A tryptophan sits in a loop just ahead of the two active-site cysteines of our target, thioredoxin from an Omnitrophica bacterium. The binder is a nanobody, and both chains are numbered sequentially, without antibody numbering.

Target: MEKKLTGENFETEVIDSQTPVLVDFWAPWCGPCKMISPYIEELAKEYEGRLKVCKLSVDDAPEIATKYTIMSIPALMIFKEGKVMEKRAGAIGKSELEKFIRPYVA

Starting nanobody: EVQLVESGGGLVQPGGSLRLSCAASGGDVGKRAMGWFRQAPGKEREFVAAIDFSTGLIAYADSVKGRFTISADNSKNTAYLQMNSLKPEDTAVYYCAKIDSSTSDDWGQGTLVTVSS

Here is the predicted structure of the unmutated complex.
């Protein structure tokens, strides 16, 4: 199940997480962001317990998008042990999303 | 009430470039995303690109990514769409709009872009 991120919970949910975290950067005005959302939901269910899946609306927490140099959306980032392991911009299909995730989960 | 005026359309050969402008008046466009949409004859209006004036964050449709660049000049309440490597498939009426979602109820008049030899 996806966790909604805010500026207030980002550190606890992402940086302090004991499992790898996938963060989906999106916005309501972003047409392509809505296209990949079902794939992310499917993977959140498939990887439950092995990967924490989070969403961050850049409208709600623009300071975090700035901190991680997010310049366009949709964007995906993988965190492990509080560190950025991978970052990707642009919409992708489920197969490529799974390939993006696999190196970082057990 | 925000008024939106598009300009910069025209006839161009394949591979050419155009720059569209969307001037807003009567509102604070810098607090919202402004987007470009297009509608070809017989097709539904589709999302092209959007920019959030507050953050500078950008979204592009896959069909235009790498060829089109959206930008904004907040001091002029104006958004721009630089269209490069134009293809006949880009032929459409281009509309700008302020958006809070991927849709809008505030549209400009539209500017026609025709890409044809």
């Amino acid at each position: 199940m996806e966790k909604k991120l805010t500026g207030e919970n980002f550190e606890t949910e992402v940086i302090d997480s004991q499992t790898p975290v996938l963060v989906d950067f999106w916005a309501p005005w972003c047409g392509p962001c809505k296209m990949i959302s079902p794939y992310i939901e499917e993977l959140a269910k498939e990887y439950e317990g092995r990967l924490k899946v989070c969403k961050l609306s850049v409208d709600d927490a623009p300071e975090i998008a700035t901190k991680y140099t997010i310049m366009s959306i949709p964007a995906l980032m993988i965190f492990k042990e509080g560190k950025v392991m991978e970052k990707r911009a642009g919409a992708i299909g489920k197969s490529e999303l799974e390939k993006f995730i696999r190196p970082y989960v057990a | 009430e925000v008024q939106l005026v598009e300009s910069g359309g025209g006839l161009v050969q394949p591979g050419g470039s155009l720059r569209l402008s969307c001037a807003a008046s009567g509102g604070d466009v810098g607090k919202r995303a402004m987007g470009w949409f297009r509608q070809a004859p017989g097709k539904e209006r589709e999302f092209v690109a959007a920019i959030d004036f507050s953050t500078g964050l950008i979204a592009y449709a896959d069909s235009v990514k790498g060829r089109f660049t959206i930008s904004a000049d907040n001091s002029k309440n104006t958004a721009y769409l630089q269209m490069n490597s134009l293809k006949p498939e880009d032929t459409a009426v281009y509309y700008c709009a302020k958006i809070d979602s991927s849709t809008s109820d505030d549209w400009g008049q539209g500017t026609l872009v025709t890409v044809s030899s």

Every structure and outcome here is computed, and none is measured.

That tryptophan, target W29, initially touches binder A33 in CDR1, A50, D52, L57 and A59 in CDR2, and I99 in CDR3. Mutations are always in the binder, and each mutant is built on and compared with the running best, at first the starting nanobody.

## Mutant 1

Problem: What's the binding verdict on A33->P + S102->L?

Solution: Strongly unfavorable, the prediction says. In the running best, A33 touches target W29, and S102 in CDR3 makes a backbone hydrogen bond with target P28. The mutant has no reliable pose. Proline may distort CDR1, but the two effects cannot be separated.

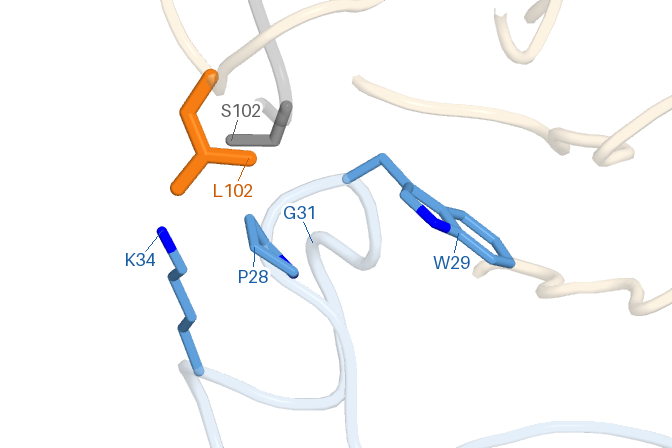
S102->L near target P28, W29 and K34, with the old side chain gray, the new one orange and the target blue. Dashes in these pictures mark polar contacts in a single prediction; only those that persist from model to model count as bonds in the text.

## Mutant 2

Problem: Label I58->N + A59->Y as gain, loss or neutral.

Solution: A large predicted loss. The backbone of I58 pairs with target M71 and I73, while A59 nestles against target W29, C30 and I73. No convincing complex remains, perhaps because tyrosine overfills the alanine's space.

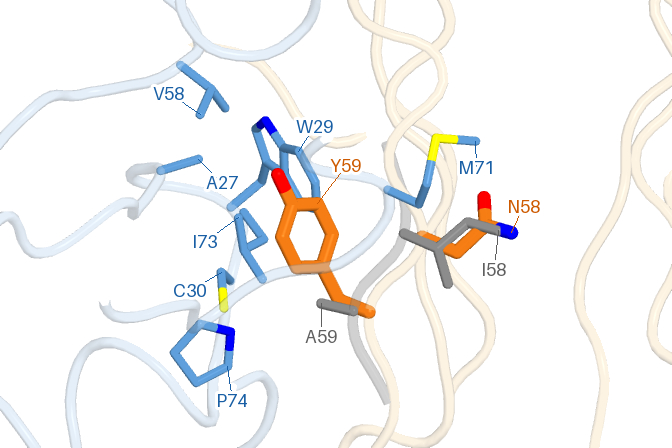
I58->N + A59->Y laid onto the earlier pose, near target W29, C30, M71 and I73.

## Mutant 3

Problem: Would L57->I + I58->T be a gain or a loss?

Solution: A predicted gain. Residue 57 keeps target V58 but trades W29, I70 and M71 for S72 and I73, so a branched side chain may suit this largely nonpolar patch. T58 preserves both backbone bonds. The pair enters the running best.

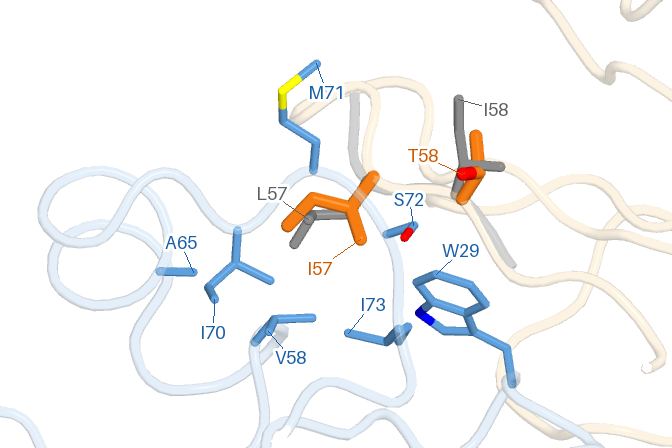
L57->I + I58->T beside target V58, M71, S72 and I73.

## Mutant 4

Problem: What's the verdict on D28->T + S102->L?

Solution: Much weaker predicted binding. Binder residue 28, in CDR1, has no lasting contact either way. S102 hydrogen-bonds to target P28 and K34, whereas L102 holds neither, and binder A59 loses target I73. Losing these contacts may explain the drop.

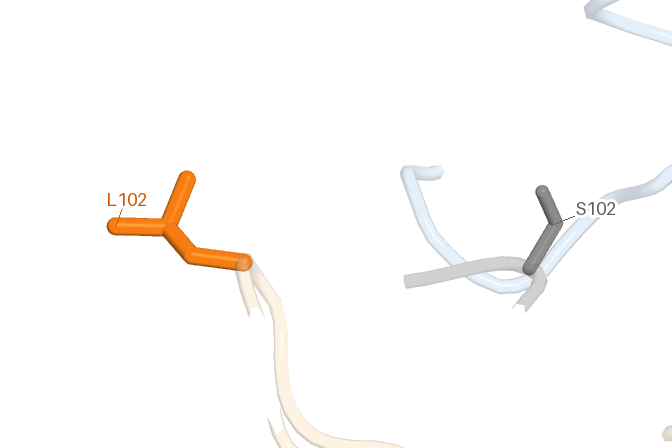
S102->L with the old binder laid onto the new pose and no target residue close enough to draw.

## Mutant 5

Problem: Is I57->M + S102->A a gain, a loss or neutral?

Solution: Neutral in the model. M57 adds target W29, I70 and M71 to its neighbors, and binder T58 gains a hydrogen bond to target S72. A102 keeps the backbone bond to target P28 but, lacking a hydroxyl, drops K34. These changes may cancel, and the running best stays.

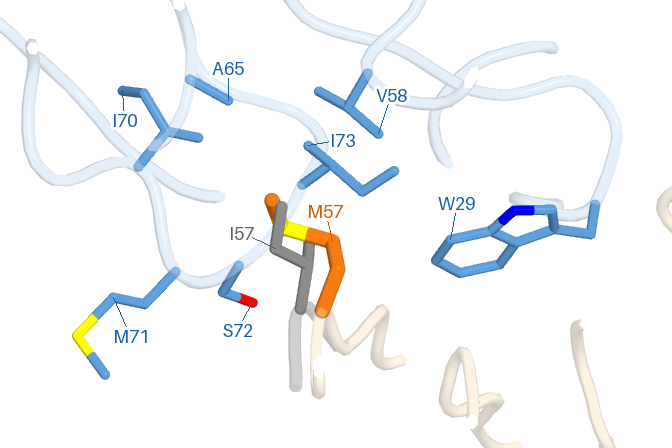
I57->M among target W29, V58, I70, M71, S72 and I73.

## Mutant 6

Problem: Would I57->L + I99->E help or hurt binding?

Solution: It is predicted to hurt badly. I57's contacts with target V58, S72 and I73 and I99's with W29 give way to an uncertain pose. Leucine 57 is accommodated in the starting design, so suspicion falls on placing a charge against the tryptophan ring.

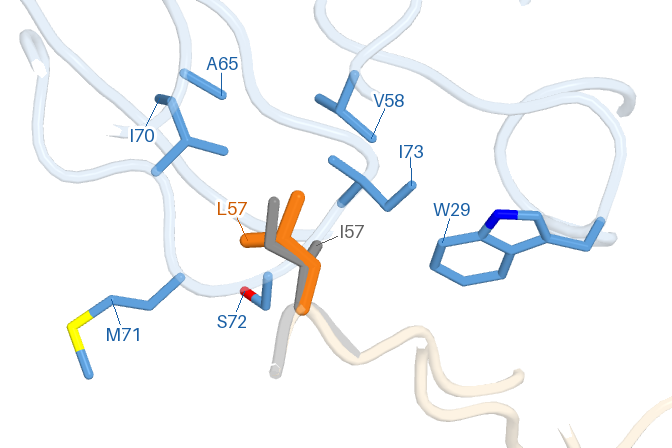
I57->L laid onto the earlier pose, near target W29, V58 and I73.

## Mutant 7

Problem: What's the verdict on D52->S + S101->N + S102->L?

Solution: Favorable, with stronger predicted binding. S52 still touches target W29 and removes a negative charge near target D59. In CDR3, S101 only grazes the target, while N101 rests on P28 and hydrogen-bonds to K34. L102 exchanges serine's hydrogen bonds for packing against target W29, C30, G31 and K34. All three join the running best. S102->L also appears in two losing mutants, so its value may depend on its companions.

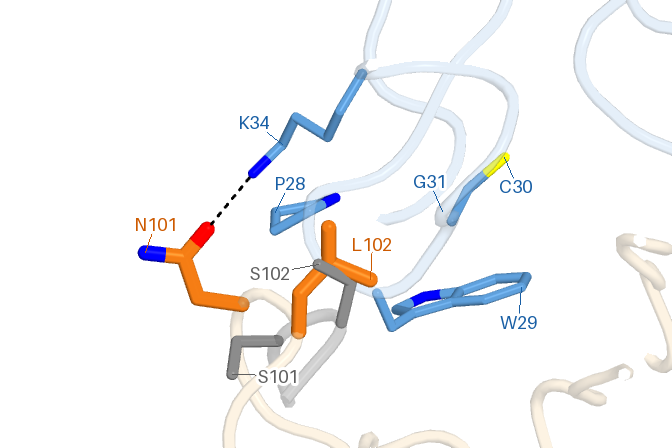
S101->N + S102->L beside target P28, W29, C30, G31 and K34.

## Mutant 8

Problem: Label S52->L + A59->L as gain, loss or neutral.

Solution: A heavy computed loss. Both original side chains are small and touch target W29, with A59 also meeting C30 and I73. Two leucines leave no dependable pose, plausibly through crowding.

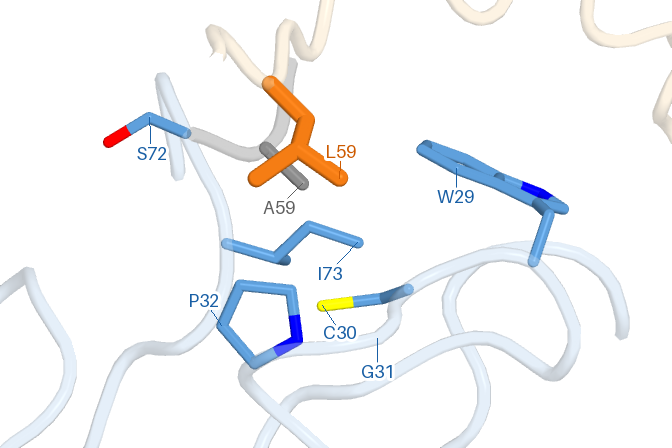
A59->L near target W29, C30 and I73.

## Mutant 9

Problem: Would S52->W + I57->W be a gain or a loss?

Solution: A large loss, as modelled. Two bulky rings replace the serine against target W29 and the isoleucine against V58, S72 and I73. The binder finds no clear placement, suggesting too little room for one or both.

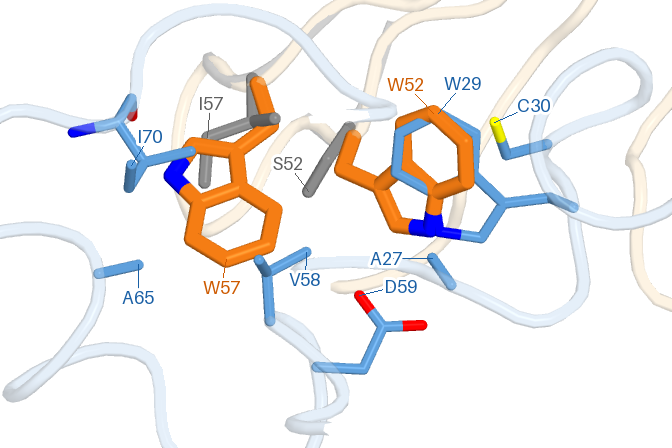
S52->W + I57->W laid onto the earlier pose, near target W29, V58 and D59.

## Mutant 10

Problem: What's the verdict on S52->Y?

Solution: Binding is expected to be far weaker. This mutation alone turns serine's contact with target W29 into an unreliable pose. A rigid ring probably cannot fit here.

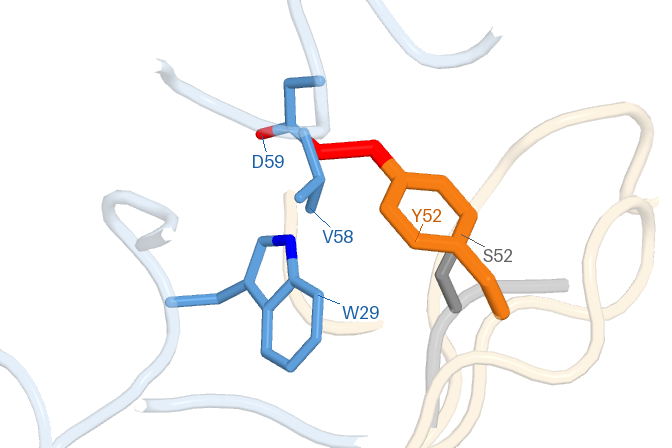
S52->Y near target W29, V58 and D59.

## Mutant 11

Problem: Is T58->H a gain, a loss or neutral?

Solution: Neutral, by prediction. H58 keeps the backbone bonds to target M71 and I73, adds another hydrogen bond to M71's backbone and touches S72, while binder A59 loses target W29. The backbone seems to do the main work here. T58 stays.

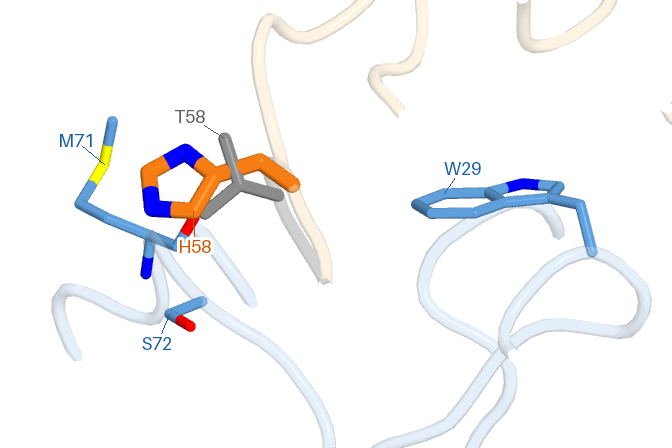
T58->H beside target W29, M71 and S72.

## Mutant 12

Problem: Would A33->Y + T58->M + A59->F help or hurt?

Solution: The modelled result is a severe loss. Both alanines touch target W29 in the running best, and T58 pairs with M71 and I73. No trustworthy pose survives. Rings replacing methyl groups are the likelier cause, though no mutation is isolated.

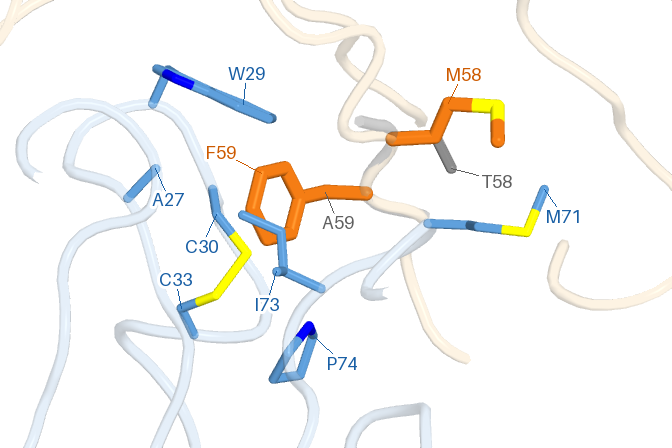
T58->M + A59->F laid onto the earlier pose, near target W29, C30, M71 and I73.

## Mutant 13

Problem: What's the verdict on S52->T?

Solution: Much weaker binding is predicted. T52 still touches target W29, but binder N101 loses its hydrogen bond to target K34, and binder L102 loses target G31. One extra methyl may shift the fit enough to loosen CDR3.

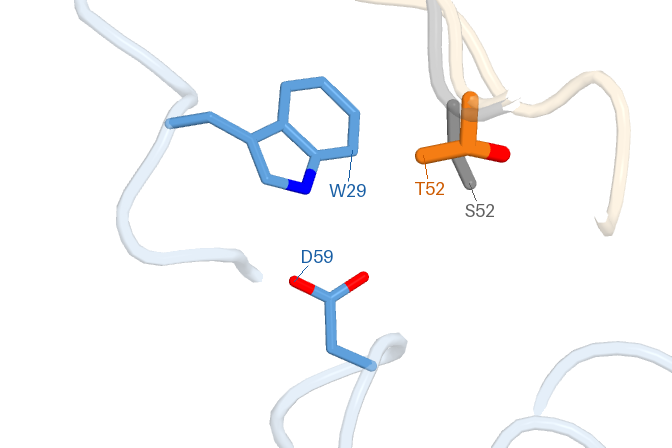
S52->T beside target W29 and D59.

## Mutant 14

Problem: Label A33->S + A50->G + S52->T as gain, loss or neutral.

Solution: A large predicted loss. S33 adds hydrogen bonds to target W29 and D59, T52 stays on W29, and G50 nearly loses it. Binder F47, T55 and I57 gain contacts, but N101 and L102 release target K34, and L102 also leaves G31. The additions apparently cannot rescue T52.

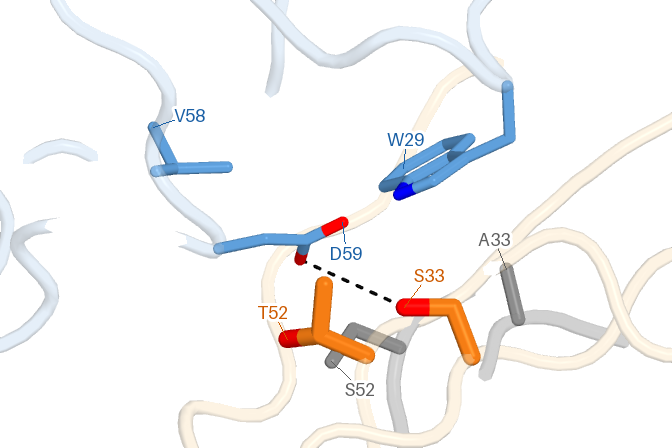
A33->S + S52->T near target W29, V58 and D59.

## Mutant 15

Problem: Would D105->I be a gain or a loss?

Solution: A computed gain. Neither side chain at this CDR3 position makes lasting contact with the target, and the bond from binder N101 to target K34 disappears, as does binder A59's contact with target W29. The contacts do not explain the improvement. I105 joins the running best.

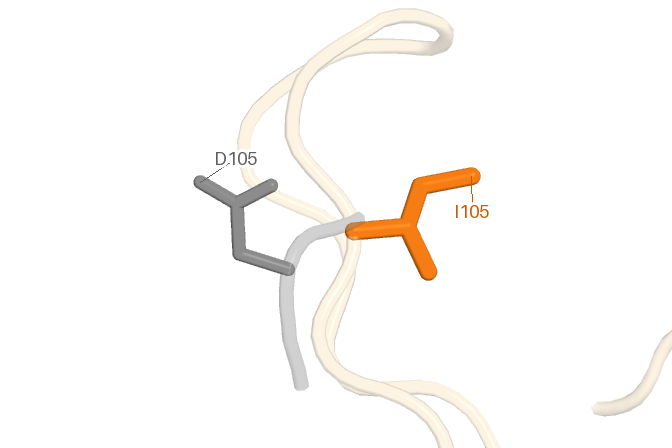
D105->I with the old binder laid onto the new pose and no target residue close enough to draw.

## Mutant 16

Problem: What's the verdict on I57->N + I99->T + L102->M?

Solution: Strongly unfavorable in the model. The binder adopts a different pose. Residue 57 leaves the target's V58 patch for E8 and E63, residue 99 leaves W29 and just brushes T66, and residue 102 loses its hold on P28, W29, G31 and K34. Making two nonpolar contacts polar may unseat it.

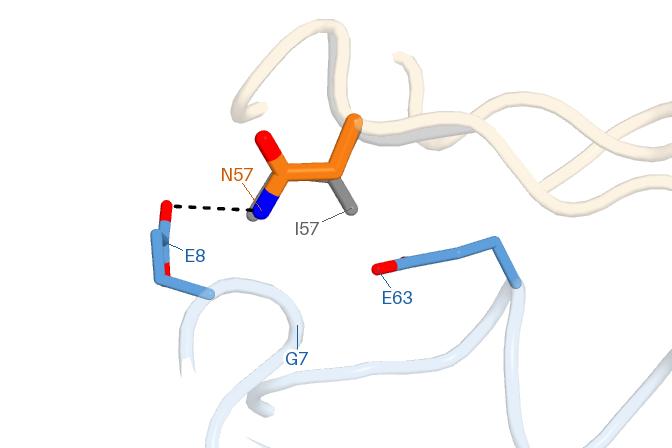
I57->N with the old binder laid onto the new pose, near target G7, E8 and E63.

## Mutant 17

Problem: Is S52->R + I99->M + L102->E a gain, a loss or neutral?

Solution: A predicted loss. R52 and M99 stay on target W29, and salt bridges form from R52 to target D59 and from E102 to target K34. However, residue 102 gives up its backbone bond to P28 and its packing on W29 and G31. Exposed charge pairs may not repay that cost.

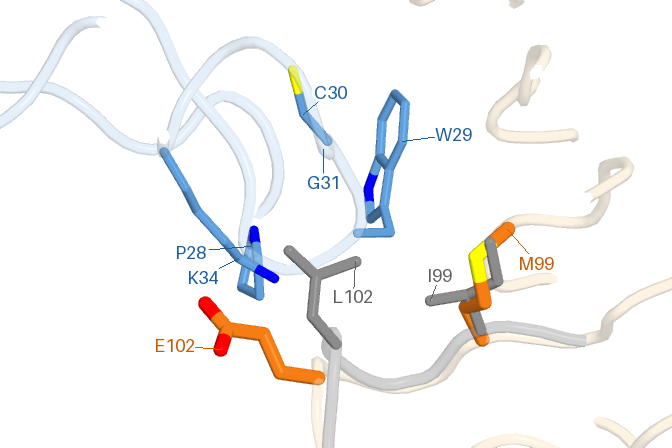
I99->M + L102->E near target P28, W29, G31 and K34.

## What the target wants

The best design is mutant 15, carrying D52->S + L57->I + I58->T + S101->N + S102->L + D105->I. It is predicted to bind far better than the start, with a confidently modelled interface.

Final nanobody: EVQLVESGGGLVQPGGSLRLSCAASGGDVGKRAMGWFRQAPGKEREFVAAISFSTGITAYADSVKGRFTISADNSKNTAYLQMNSLKPEDTAVYYCAKIDNLTSIDWGQGTLVTVSS

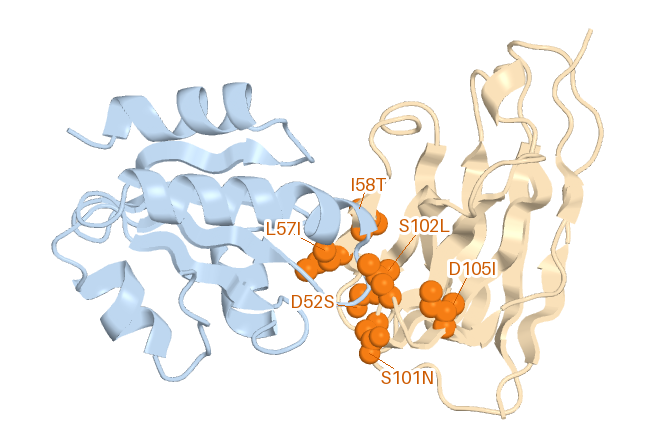
The final complex, with the target pale blue, the binder pale orange and the side chains that differ from the start as orange spheres.

The predictions favor surrounding target W29 with small side chains at binder 33, 50 and 52 and a nonpolar one at 99. Serine is the best-supported choice at 52, where threonine and tyrosine each fare badly alone. Alanine 59 fits against target C30 and I73, and framework F47 covers C30, G31 and P32.

Beside these, the target's V58 and M71 to I73 patch suits isoleucine or methionine at binder 57. Position 58 supplies backbone bonds and accepts threonine or histidine. In CDR3, the favored combination puts N101 on target P28 and L102 against W29, G31 and K34, with isoleucine at 105 helping for reasons unseen.

The predictions discourage bulk at 33 and 59, rings at 52, polar replacements at 57 and 99, and trading close packing for salt bridges, although most of these warnings rest on combined mutations.